# Designing a helical minibinder against a rubrerythrin domain

The surface covered by the binder is almost entirely helical, with hydrophobic side chains set among serines, threonines, histidines and acidic residues. It belongs to a rubrerythrin diiron-binding domain-containing protein from Candidatus Marinimicrobia. All structures and binding outcomes here are computer predictions, not experimental measurements.

Target: MNHKDSYSTPELLRIMGGLELRMNQFYTQVAKKFTEPEGIRIFWDSLAQQESVHSTIIYTLSNMYRNNPGMFNEIVEVDYSTMSKIEDFIKTSEEKINNEDFDLNAALQEAFDLETLEVNDIYDRIIESPREPFLAVIDHLIESEDAHLNSLVEAILEYASSDKLIEKAKNLRATFSVHEQV

Starting binder, 69 residues in two helices: MDRDDDDDDDYREELRRIAEKLKRAVKRMRSFHDDHRDYFDDSDSFLRAVLNDLDLLEKLMRLLKDFLD

The two are predicted to dock like this:
Amino acid sequence: MNHKDSYSTPELLRIMGGLELRMNQFYTQVAKKFTEPEGIRIFWDSLAQQESVHSTIIYTLSNMYRNNPGMFNEIVEVDYSTMSKIEDFIKTSEEKINNEDFDLNAALQEAFDLETLEVNDIYDRIIESPREPFLAVIDHLIESEDAHLNSLVEAILEYASSDKLIEKAKNLRATFSVHEQV
Amino acid sequence: MDRDDDDDDDYREELRRIAEKLKRAVKRMRSFHDDHRDYFDDSDSFLRAVLNDLDLLEKLMRLLKDFLD
């Protein structure tokens, strides 16, 4: 019996880029399904476009690593079960969108669960390895994902109907207490 | 810096294609934001996320330029 508990950095970046692309596809479908009020459709479309940009950036980093193998650690400690759970969750989310009872609150709940998956933990493990030019790019990806979560929290507070989901979003926003605005 | 001469020209062409994809993605995002300005306010976390992504793309384009030149 074998289990995989590490990835090469370019392999991991390629997998992460694919996950961001699938999130783009999910948010695009949600935007087509939930068109009212127009503000929530625009929220979904904006989120979809940002995930597409993130996927392209990650694929770019993976290709640049090939020419600069000393810029990152060769191996990153992430087990297969963690990656498999994320992939299985996204697959389930794609199936749920076709369910008759998948309403706006369910879409917001699913987005909250997608955006709070352990993806940033994976980026944190990649960040432990890289040299300066790529470290700065990965740091900005993490910051962008944090801004993503903040945007989603605001959408939940405005549009969600589940008290449980609203409380979870408020609790997550409280963890941004070091967040500073200028 | 090149270490291998055999397939590096194909790699450079692939990076050029990716750079064009990035430019199109940035243009698309700007157009979307401009088309829907009434739904974005100046302190909105979406505006902050868009500005952060543009900053990130600028850094990445600089790195790509170094590899392509």

Every mutation is in the binder. Each mutant is compared with the parent sequence, meaning the best design up to that point.

## The binder's second helix and the end of its first

Y39N, N52D and L60I together are predicted to impair binding. They remove an aromatic ring from the first helix, and add a negative charge and reshape a hydrophobic side chain in the second. Neither parent nor mutant docks reliably, so contacts cannot explain the result. The parent sequence stays.

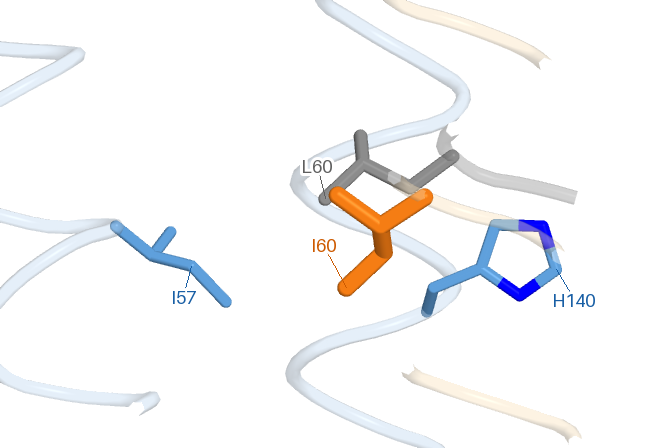
L60I near target I57 and H140, with the old binder laid onto the new pose; the old side chain is gray, the new one orange and target residues blue. The close-ups each come from a single predicted structure, whose polar contacts are dashed; only those that persist from model to model count as bonds in the text.

L63V, which shortens a hydrophobic side chain late in the second helix, is predicted to be harmless but brings no gain. The binder's placement remains uncertain, and leucine is retained.

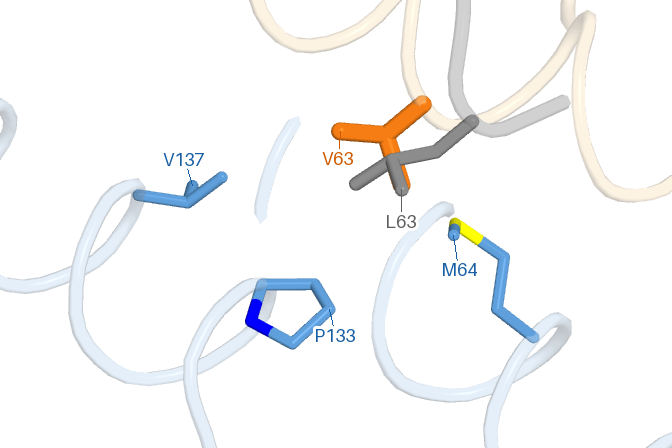
L63V with target M64, P133 and V137.

F40Y adds a hydroxyl to a ring at the end of the first helix and has a neutral predicted effect. Again there is no trustworthy interface to interpret, and the mutation is dropped.

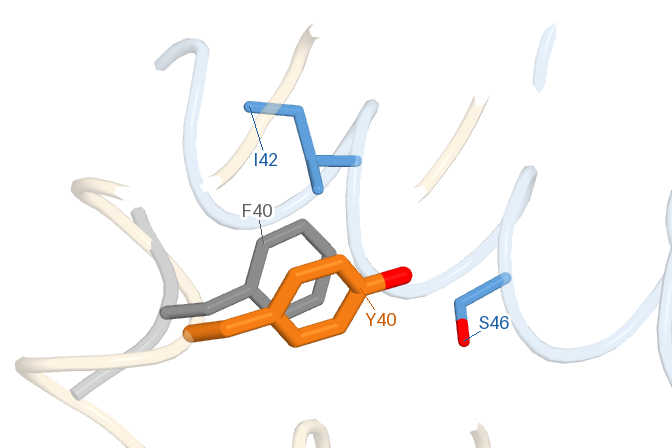
F40Y with target I42 and S46.

## The middle of the interface

A25Q, in the first helix, is expected to help. The binder now takes a defined position, with its glutamine hydrogen-bonding to target S52 and T56 and lying against target V53 and T56. An amide can pair with these hydroxyls as alanine's methyl cannot, which probably fixes the helix in place. This mutant becomes the parent sequence.

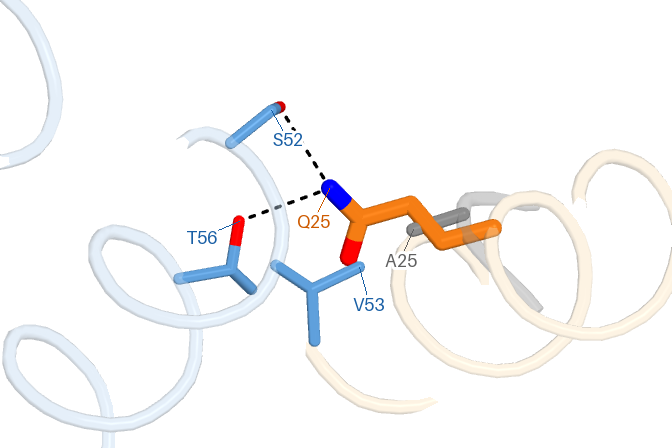
A25Q with target S52, V53 and T56.

With L60A, the binder is a better predicted binder, and the mutation is kept. Leucine rested against target I57 and T60, whereas alanine only grazes I57. Farther along the second helix, binder S45 gains contact with target N150. Removing bulk may let the whole helix settle more comfortably.

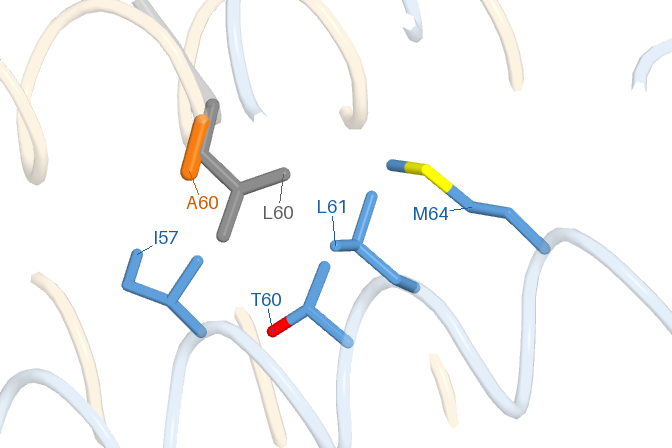
L60A with target I57, T60, L61 and M64.

The predicted effect of R48N, also in the second helix, is positive, so it is carried forward. Arginine only brushed target A147 and N150, and asparagine only brushes A147. The gains lie elsewhere: binder Y39 meets target F43, and binder F46 meets target E154 and A155, although binder Y11 loses a hydrogen bond to the target N63 backbone. Shedding a charge that had no partner may allow this shift.

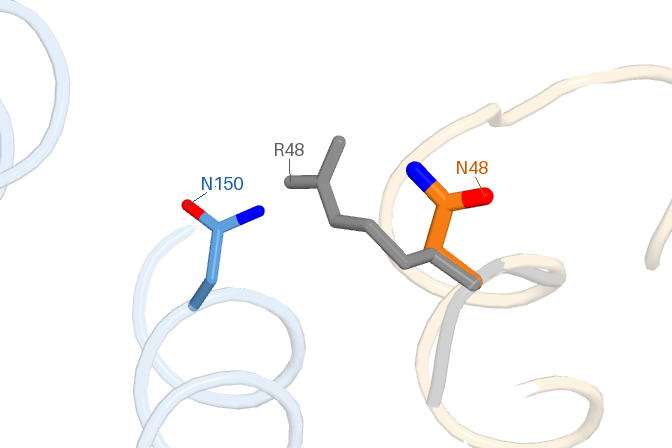
R48N with target N150.

## Side chains along both helices

Combining L22F, R28Y, A49S and L63Q is expected to hurt badly, and the mutant is discarded. In the parent sequence, binder L22 lies against target T56, R28 against target Q49, A49 against target A147, and L63 against target M64, P133 and F134. The mutant no longer docks reliably. A polar glutamine facing that last, hydrophobic patch is a plausible cause, but the new rings or the serine could also be responsible.

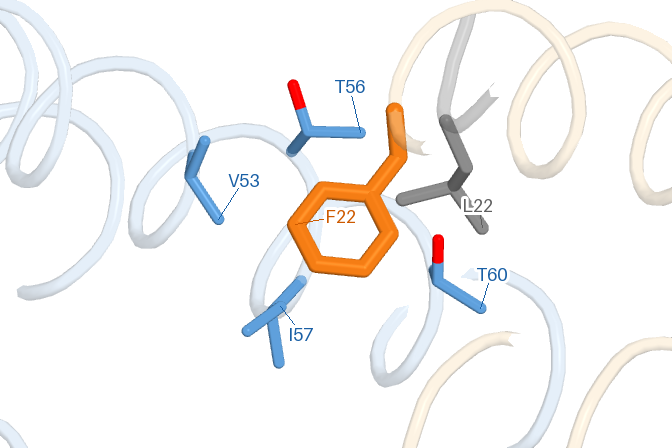
L22F with target V53, T56, I57 and T60.

L15Y, V50Q and F67S give a much poorer predicted binder, which is also set aside. Tyrosine keeps leucine's contact with target N63, and binder position 50 stays at the fringe of target Q50. Serine, however, gives up the phenylalanine's packing against target M64, N68 and F134. Binder Y39, S45 and F46 lose contacts too, suggesting a wider disturbance that cannot be assigned to one mutation.

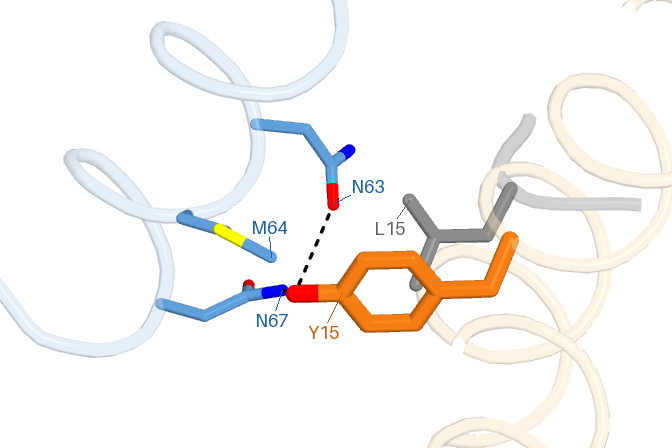
L15Y with target N63, M64 and N67.

K59V, in the second helix, is predicted to be very harmful, so lysine stays. Lysine lay against target H140, and valine touches A136 and V137 as well. Yet binder Y39 loses target F43, and binder S45 and F46 lose target E154, with S45 picking up target S151. A short, branched side chain may seat the helix differently, gaining local packing at the expense of distant contacts.

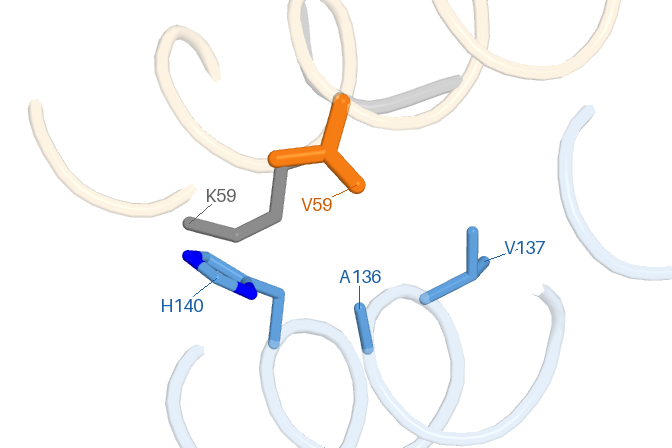
K59V with target A136, V137 and H140.

R28Q, Y39F, F46A and N52T are together predicted to improve binding, and all enter the parent sequence. Binder F39 covers target G39, I42 and F43 as tyrosine did, and a ring without a hydroxyl plausibly suits that nonpolar patch. Binder Q28 has only slight contact with target Q49. Alanine at 46 surrenders the ring's packing on target F43, S151, E154 and A155, merely skimming S151, which binder S45 now contacts. Threonine at 52 trades a backbone hydrogen bond to target H140 and contact with A147 for packing against E143 and S144. No single mutation can be credited.

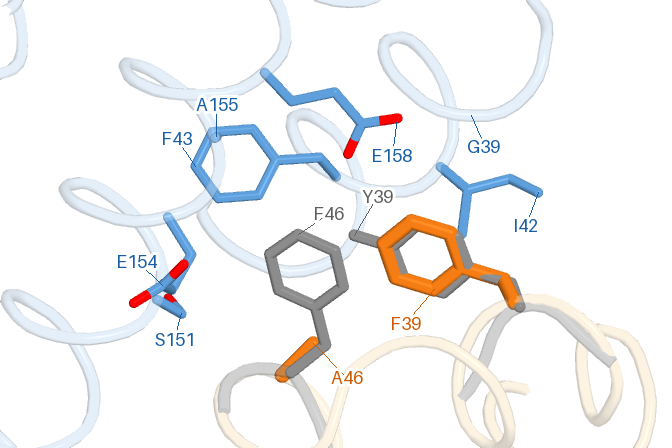
Y39F and F46A with target G39, I42, F43, S151, E154, A155 and E158.

## Around target N63 and H140

I18Q, D55K and F67A leave predicted binding about where it was and are not adopted. Isoleucine touched target Y59, T60 and N63; glutamine keeps only T60, while binder E14 gains a hydrogen bond to N63. Lysine at 55 replaces aspartate's hydrogen bond to target H140 with simple packing, and alanine at 67 loses target N68 and most contact with M64. Gains and losses may cancel, but the ring at 67 is evidently dispensable in this combination.

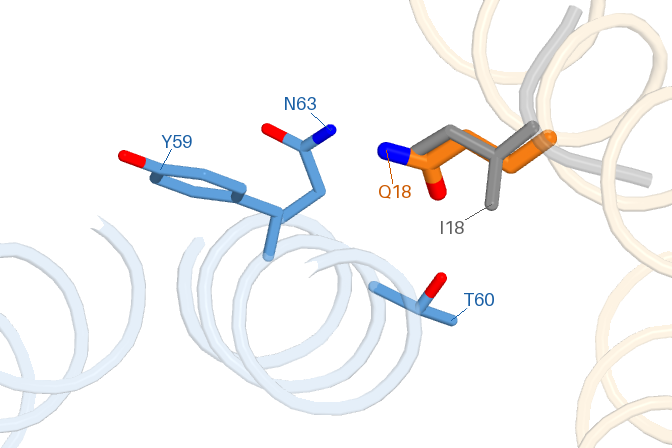
I18Q with target Y59, T60 and N63.

The set L15W, D53E and K59R is predicted to be harmless, without displacing the parent sequence. Tryptophan reaches target N67, where leucine skimmed N63 and M64. Glutamate preserves aspartate's hydrogen bonds to target H54 and S144, and arginine keeps lysine's packing on target H140 while adding a hydrogen bond. Both swaps conserve charge, which may explain why they are tolerated.

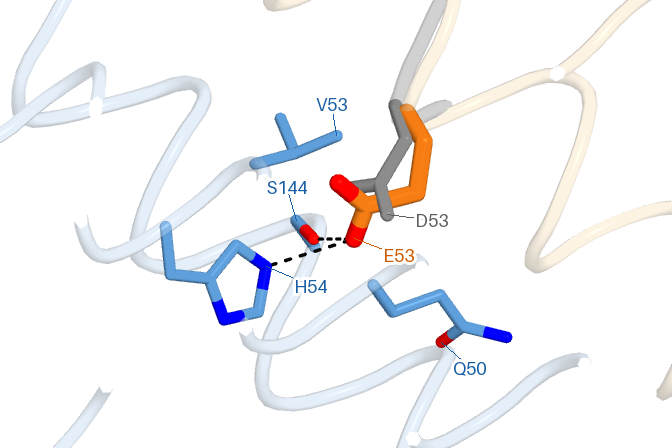
D53E with target Q50, V53, H54 and S144.

For Y11L, early in the first helix, the predicted effect is negligible. Tyrosine leaned on target N67, and leucine spreads across N63, R66 and N67. More hydrophobic contact with this polar edge seems to offer little, and tyrosine remains.

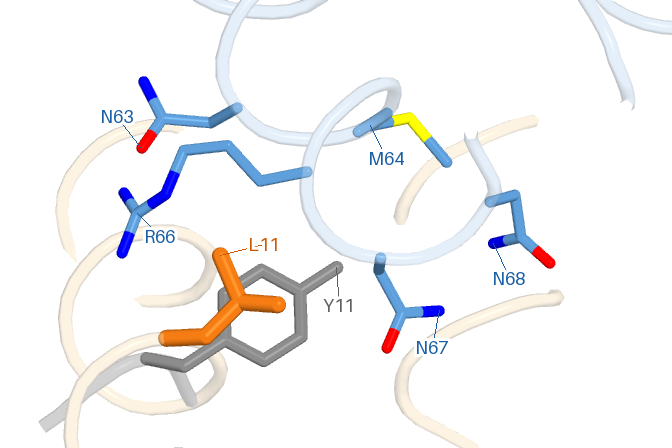
Y11L with target N63, M64, R66, N67 and N68.

## The binder's loop and the flanks of the interface

N48Y is expected neither to help nor to hurt, and asparagine stays. The ring makes fuller contact with target A147, apparently to no advantage. Since a large residue fits here, arginine's earlier drawback was probably something other than bulk, perhaps its charge.

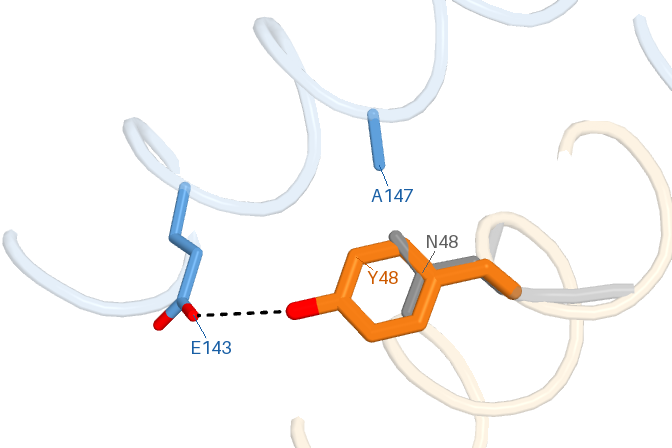
N48Y with target E143 and A147.

I18N, S43R and D44P make a better predicted binder and are carried forward. Serine in the binder's loop had no lasting contact; arginine lies along target E154, forms a salt bridge with E158 and hydrogen-bonds to Y159. Proline grazes target E154, replacing an unengaged aspartate, and may steady the start of the second helix. Asparagine at 18 keeps target T60, leaves Y59 and hydrogen-bonds to N63. Binder Y11, E14 and Q28 also gain hydrogen bonds, while binder D53 loses target V53. Better charge matching with this acidic patch is a likely contributor, though no mutant isolates it.

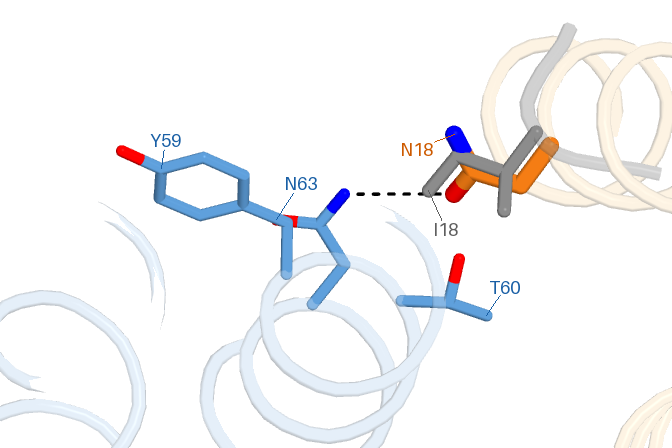
I18N with target Y59, T60 and N63.

S45G, near the start of the second helix, makes little predicted difference and is not kept. Glycine retains the backbone hydrogen bond to target E154 but loses serine's other bond to it and its packing on target N150, S151 and E154. Binder D55 also slips off target H140. The contacts do not explain why these losses cost so little.

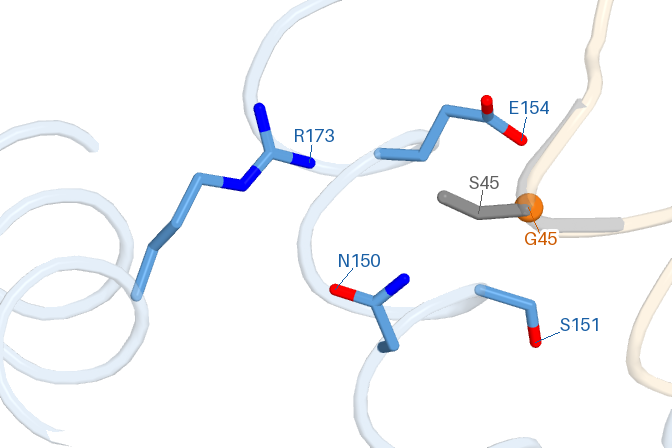
S45G with target N150, S151, E154 and R173.

Predicted binding is also essentially unchanged by K21Q. Both side chains rest against target T56 from the first helix, so the positive charge seems unnecessary. The parent sequence keeps its lysine.

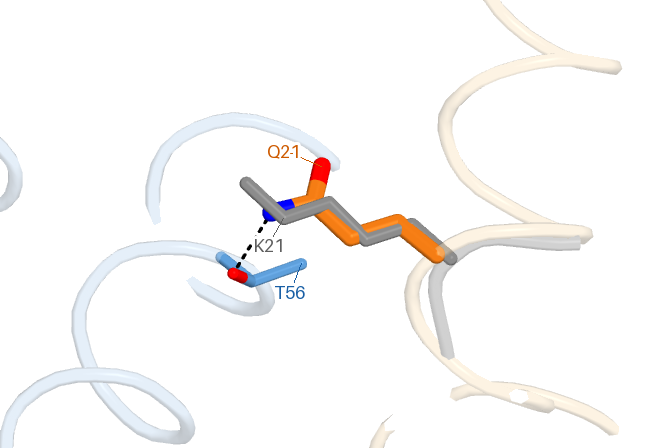
K21Q with target T56.

## The resulting interface

The best design carries I18N, A25Q, R28Q, Y39F, S43R, D44P, F46A, R48N, N52T and L60A. It is a far better predicted binder than the starting sequence, with a confidently modelled interface.

Its sequence: MDRDDDDDDDYREELRRNAEKLKRQVKQMRSFHDDHRDFFDDRPSALNAVLTDLDLLEKAMRLLKDFLD

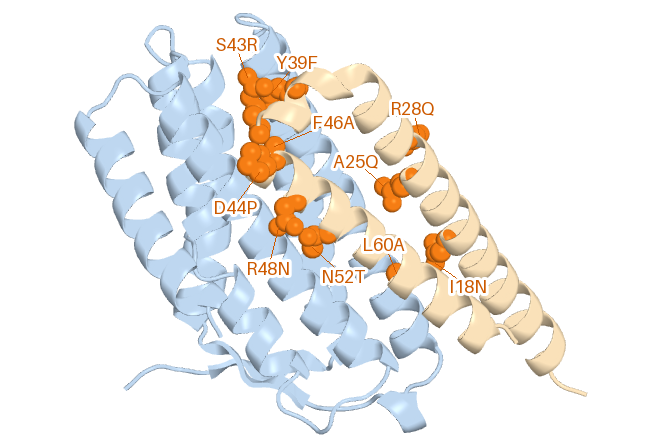
The whole final complex, with the target pale blue, the binder pale orange and side chains that differ from the start as orange spheres.

The predictions favor polar anchors interspersed with hydrophobic packing. Single mutations give the clearest guidance: glutamine at binder position 25 to bond with target S52 and T56, alanine over leucine at 60 facing target I57, an uncharged residue at 48, and lysine over valine at 59 beside target H140.

Support for the rest comes from grouped mutations or modelled contacts. On the polar side, it points to an acid at binder 53 for target H54 and S144, hydrogen-bonding side chains at 14 and 18 for target N63, and arginine at 43 for target E158 and Y159. For packing, it points to an aromatic at binder 39 over target I42 and F43, leucines at 56 and 57 around target I57, and leucine at 63 against target M64, P133, F134 and V137.

The predictions argue against valine at binder 59 and, less certainly, against a polar residue at 63. They give no reason to add hydrophobic contact at 11 or 48. On this target, a mutation is best judged by how both helices sit afterwards, since more local contact can accompany weaker predicted binding.